# Minibinder substitutions against the catalytic domain of an Actinomycetes dual specificity phosphatase

Target sequence: MADRPSFEFATVSAVTDRVWIGGDLSIHRSDLARQQADELVEHGLTHVVDCRSELDDAVRWRRHPAVDYLNHPMDDAGQEVPDEWFDEAVEHLQTALLDPAAVVLTHCHAGVNRGPSLGFALLLAEGWDPVEAIGRIRSARLIAHTFYAEQALRWHHERTGTPAAQRRDERAALTEWRRRHPVSLRHVMGR

Starting binder: SILDLTQEDLQKMNALQLAELADEAREQEQENKGTPLQQEYHQLYVRVFKVWMRKAGELGYRF

This is the structural model for those sequences.
């Protein structure tokens, strides 16, 4: 069984030992934000891709200069995500993972849509079956709705020239899995 | 039926109402698996989710 860390302070979930997803560092409590970042680095974090368009944590990550921090923003409005957004972020992350010691985090505010969707795209690019990838994300993080997952799969199929029959089968399987395993939006709002 | 709700109807609902509607749409999609209604409930969910994200964002929620 793979050893996947769990975190006491950081709102982060390890999908694999080297690919983590989650929410942001505390916005309102600087002491907690520092504690969260320290915890992540202590567990081996080396690269952060922050999908938030609303905030940029470059200053906060200066305390950990060994961590590669990239703000790679997207809105979270249910919009079409440009293929270039996935291209750039996944290339950055795959380059990082060439180092066997690298541990990458893709995150947004609450770790519901943007960060998990980029994490899903990365797993596809790393050769994961789509249903295995989304299932692993959900088992690691119950609130990971991952709204942009079908867009990531479409992006992946286009970039790899996947045969039409395989595209159809994988899209259907992903959509069916997500229908059977819904994330409650009331729960996401934190009742 | 919730399938009769128009986009204008959704725009008038608050974020909590939309979250409840989205959860109901998912439940109905599952309950109607294998029928023509399955796809209609799926499309309702997508429309509701988009409005919900906007409305929740207006209240200060971020995801």

All structures and binding effects are computed rather than measured, and may be mistaken.

## F63->L

If F63->L is introduced, the predicted verdict for binding is no appreciable change. The binder's C-terminal F63 lies against target V112 and V188 and forms backbone hydrogen bonds with A110 and G111. Leucine keeps no stable contact, so the contacts do not explain the neutral result. The starting binder remains the reference.

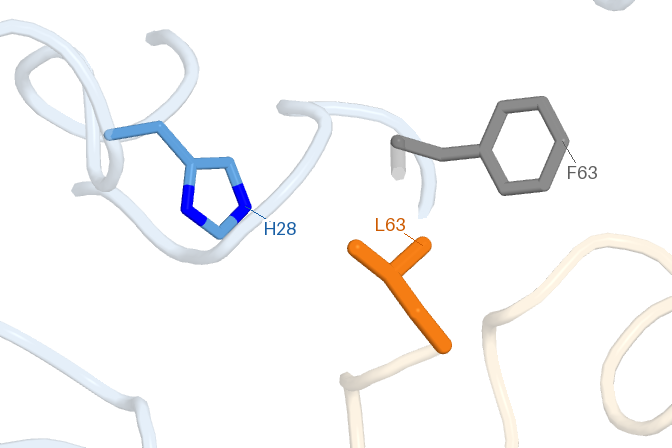
F63->L with target H28, the old binder superposed on the new pose; the old side chain is gray, the new one orange and target residues blue. Each close-up shows one of several predicted models, with close polar atoms joined by dashes; the discussion ignores those that don't recur across predictions.

## K33->R

K33->R is flagged as probably indistinguishable from the reference in predicted binding. In this binder loop, either residue forms a salt bridge with target E176 while sitting near the like-charged R180. The balance of attraction and repulsion appears unaltered, and K33 stays.

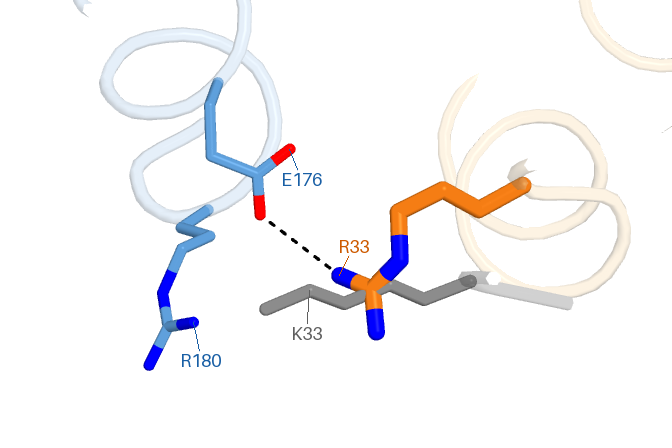
K33->R with target E176 and R180.

## Q38->D

Q38->D is a clear winner, with a large predicted gain in binding. On binder helix 3, glutamine only rests against target R179, whereas aspartate forms salt bridges with R179 and R180. Binder H42 also comes to lie against R179. A carboxylate likely suits these adjacent positive charges better than a neutral amide. This candidate becomes the reference.

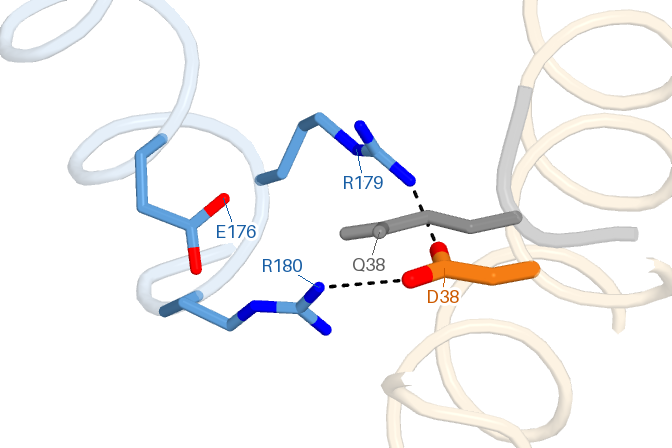
Q38->D with target E176, R179 and R180.

## R62->G

Carrying R62->G, the binder is essentially unchanged in predicted binding. R62, in the binder's tail, lies against target E54 and H109, while glycine only grazes H109, A110 and R191. Binder K50 gains contact with target F147. The arginine side chain seems to contribute little, but the substitution offers no advantage and is dropped.

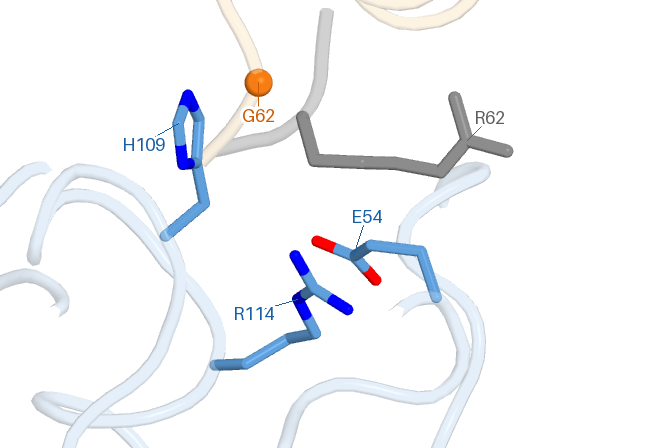
R62->G with target E54, H109 and R114.

## R62->Q

The R62->Q variant is predicted to engage the target about as strongly as the reference. Glutamine preserves the contacts with target E54 and H109, and binder M53 picks up target F147. Together with the glycine result, this suggests that neither charge nor length matters much here. R62 is retained.

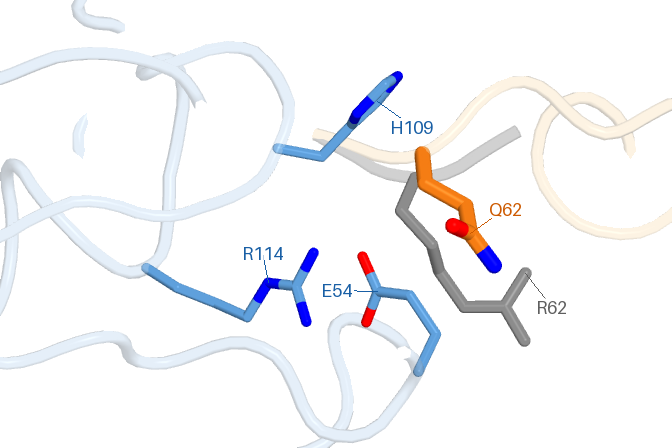
R62->Q with target E54, H109 and R114.

## D38->T

With D38->T introduced, predicted affinity falls sharply. The salt bridges to target R179 and R180 disappear, threonine scarcely reaches R179, and binder H42 loses its contact with that arginine. Since both neutral residues examined here fare much worse than aspartate, negative charge is probably what counts. D38 stays.

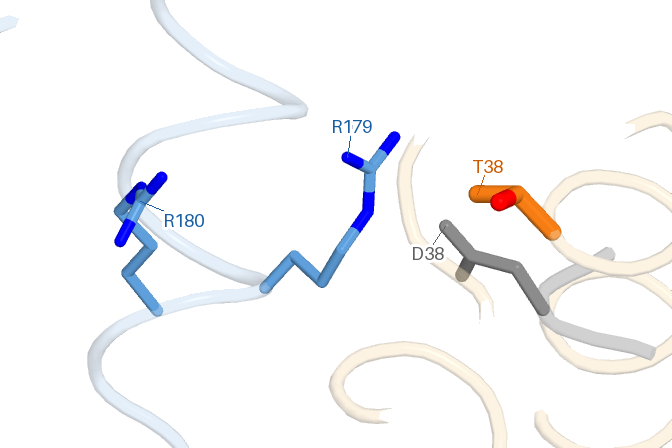
D38->T with target R179 and R180.

## F63->W

If F63->W is introduced, the predicted verdict is impairment. Tryptophan still contacts target V112 and V188 and keeps the backbone hydrogen bond to A110, but loses those to G111 and V112. Farther away, binder Y45 trades its hydrogen bond to target H145 for one to the V183 backbone, and binder A19 and Q30 lose contacts. Because leucine is tolerated despite making no stable contact, the cost may come from the larger ring shifting the binder. F63 is kept.

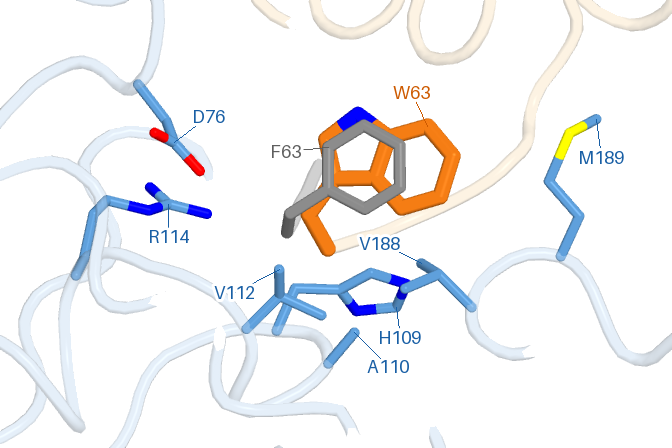
F63->W with target D76, H109, A110, V112, R114, V188 and M189.

## W52->Y

W52->Y is flagged as probably far looser than the reference in predicted binding. From binder helix 3, W52 covers the hydrophobic target residues L185, V188 and M189. With tyrosine, the binder cannot be placed reliably. A smaller ring bearing a hydroxyl plausibly fits this nonpolar patch poorly, and W52 is retained.

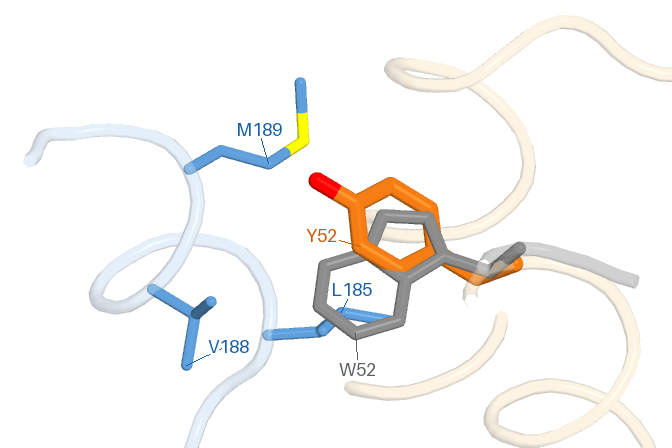
W52->Y with target L185, V188 and M189.

## E29->W

E29->W is a loser for predicted binding, by a wide margin. E29, on binder helix 2, lies along target R179 and forms a salt bridge with it. The tryptophan candidate yields no trustworthy pose, so its contacts cannot be assessed. Lost charge pairing, added bulk or both could be responsible. E29 stays.

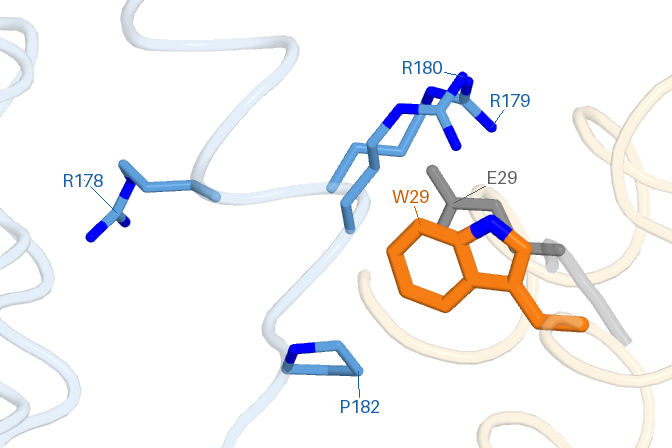
E29->W with target R178, R179, R180 and P182.

## A19->I, Q39->W and F49->L

Carrying A19->I, Q39->W and F49->L, the binder is impaired in predicted binding. On helix 2, A19 contacts target L185 and R186, but isoleucine keeps only R186. On helix 3, Q39 grazes target R179 whereas tryptophan rests on T175, and L49 retains the contacts of F49 with H145, F147 and L185.

Binder A22 also loses target L185, and binder D23 loses its hydrogen bond to S184, which suggests that helix 2 is displaced. No single substitution can be blamed, and none is carried forward.

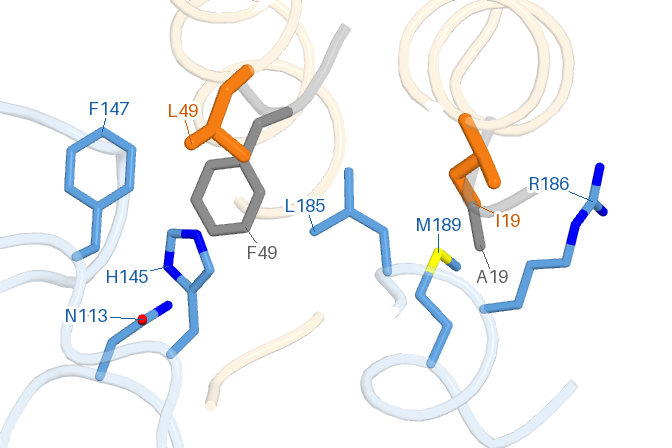
F49->L and A19->I with target N113, H145, F147, L185, R186 and M189.

## A19->T

The A19->T variant is predicted to engage the target far less strongly than the reference. Alanine fits against target L185 and R186, while threonine leaves the binding mode uncertain. A branched, polar side chain may be awkward there. Size alone is an incomplete explanation, since the candidate containing the larger isoleucine suffers less. A19 is kept.

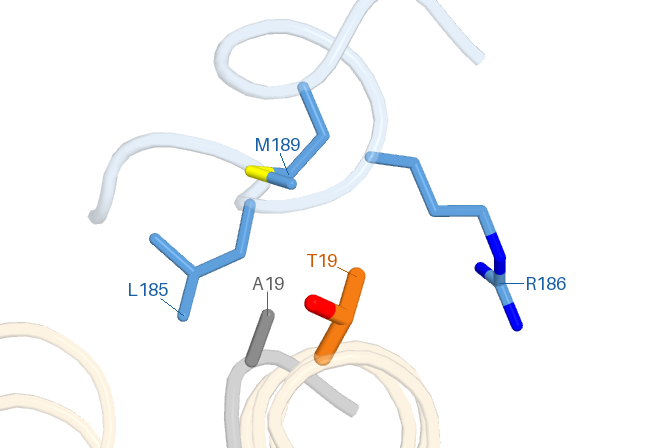
A19->T with target L185, R186 and M189.

## M53->R

With M53->R introduced, predicted affinity rises. On binder helix 3, methionine simply rests on target D76 and A77. Arginine keeps these contacts, extends to G78 and F147, forms a salt bridge with D76, and hydrogen bonds to the D76 backbone and Y148. A long cationic side chain appears well matched to this acidic loop, outweighing the lost hydrogen bond between binder Y45 and target H145. This candidate becomes the reference.

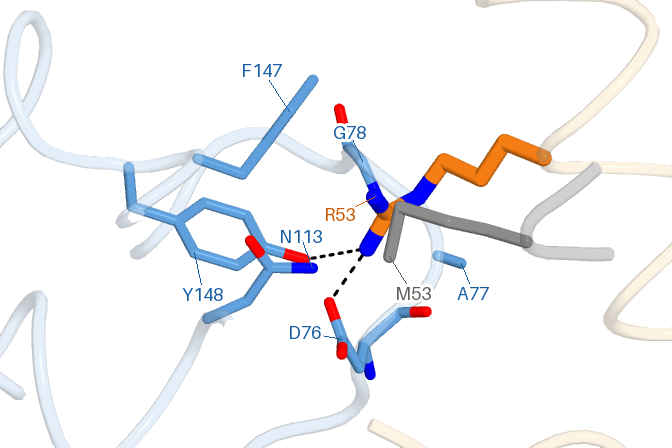
M53->R with target D76, A77, G78, N113, F147 and Y148.

## Q39->E

If Q39->E is introduced, the predicted verdict is improvement. Glutamine only brushes target R179, whereas the similarly sized glutamate forms a salt bridge with it. The gain most likely comes from the added negative charge, as at neighboring binder position 38. The reference now includes E39.

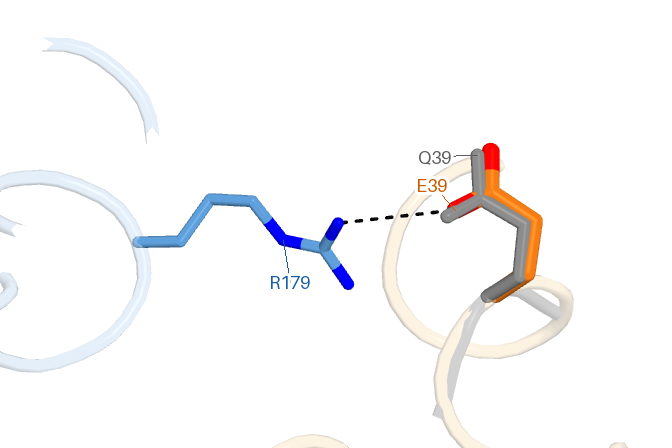
Q39->E with target R179.

## D23->Y, Q30->Y and R53->W

The combination of D23->Y, Q30->Y and R53->W is flagged as probably much looser than the reference in predicted binding. On binder helix 2, D23 hydrogen bonds to target S184 and the backbone of L185 and R186, while tyrosine merely leans on R186. Q30 hydrogen bonds to target R180 and the R179 backbone, but Y30 has no lasting contact. W53 spreads over target D76, A77, G78, N113 and F147 and keeps the hydrogen bond to the D76 backbone, yet forfeits the salt bridge.

Aromatic bulk seems a poor replacement for these polar interactions, although the individual effects cannot be separated. The reference is unchanged.

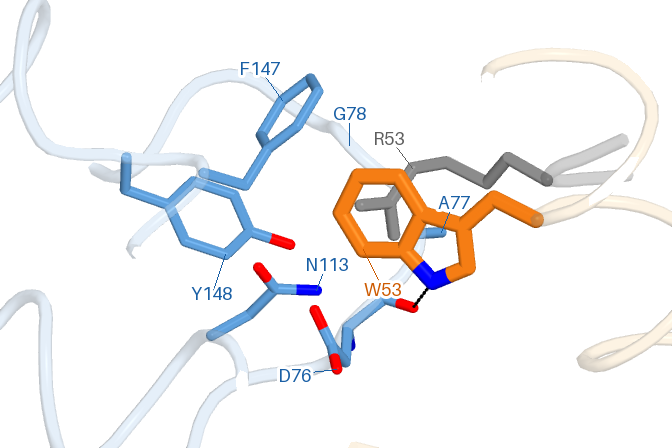
R53->W with target D76, A77, G78, N113, F147 and Y148.

## D23->I

D23->I is a heavy loser for predicted binding. No dependable complex emerges with isoleucine. Aspartate appears to cap the start of a target helix, accepting hydrogen bonds from S184 and the backbone amides of L185 and R186. A hydrocarbon side chain cannot do this, and the tyrosine in the preceding candidate also lacks these bonds. D23 stays.

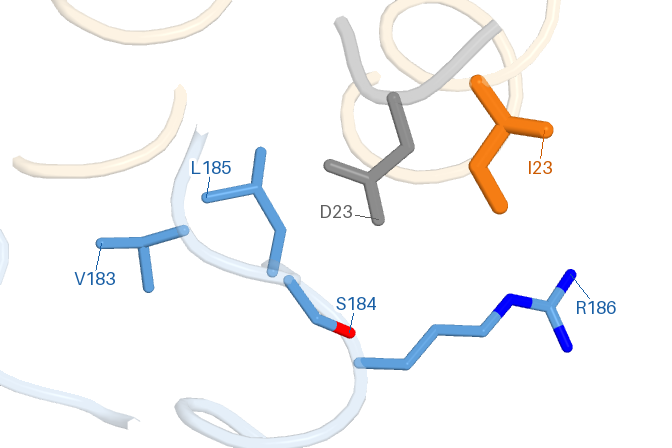
D23->I with target V183, S184, L185 and R186.

## E8->A, E20->D and L59->E

Carrying E8->A, E20->D and L59->E, the binder is improved in predicted binding. Position 8 on helix 1 and position 59 on helix 3 make no stable target contact before or after. On helix 2, E20 lies against target R186, and the shorter aspartate adds a salt bridge to it. Binder L16 gains target M189, and binder R26 and E29 settle against R179, while R53, R62 and F63 each give up a contact.

The new salt bridge is a plausible contributor, but no candidate isolates it. All three substitutions are carried forward.

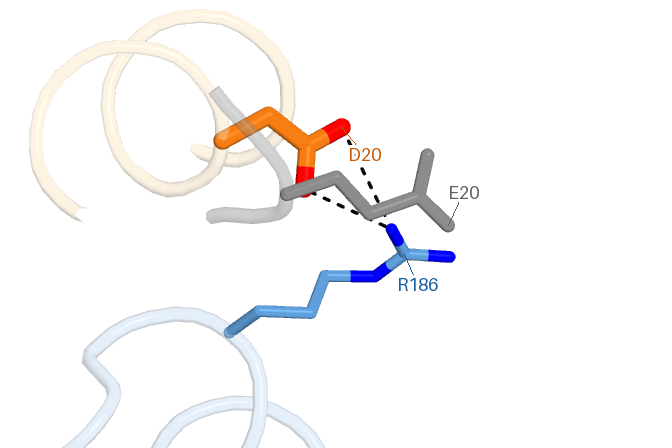
E20->D with target R186.

## Final design

The best design carries E8->A, E20->D, Q38->D, Q39->E, M53->R and L59->E. Its modelled interface is well defined, and it is predicted to bind far better than the starting binder.

Final sequence: SILDLTQADLQKMNALQLADLADEAREQEQENKGTPLDEEYHQLYVRVFKVWRRKAGEEGYRF

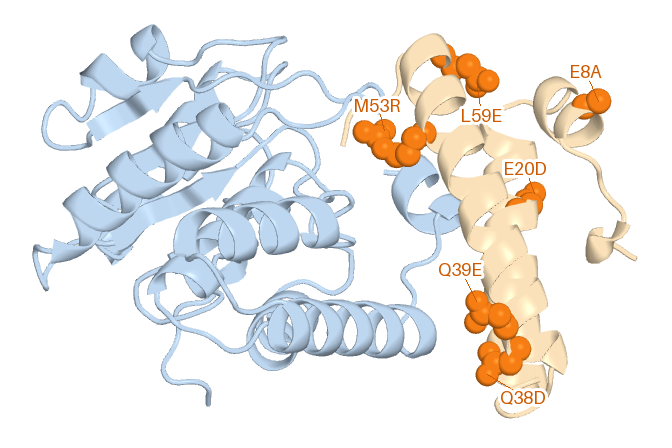
The whole final complex, with the target pale blue, the binder pale orange and side chains that differ from the start shown as orange spheres.

## What the predictions favor

The predictions favor charge complementarity around a hydrophobic center. Target R179 and R180 call for acidic partners, supplied by binder E29, D38 and E39, while the target loop around D76 suits arginine at binder position 53. D20 pairs with target R186, although its own contribution is unresolved.

Target L185, M189 and F147 are covered by binder W52, with F49 and the small A19 alongside. Binder D23 supplies the hydrogen bond acceptor for target S184 and the adjoining backbone.

The binder's edges are more permissive: position 33 accepts arginine, position 62 glycine or glutamine, and position 63 leucine. The changes to avoid are neutral residues at 38, hydrophobic replacements for D23 or E29, threonine at 19, tyrosine at 52 and tryptophan at 63.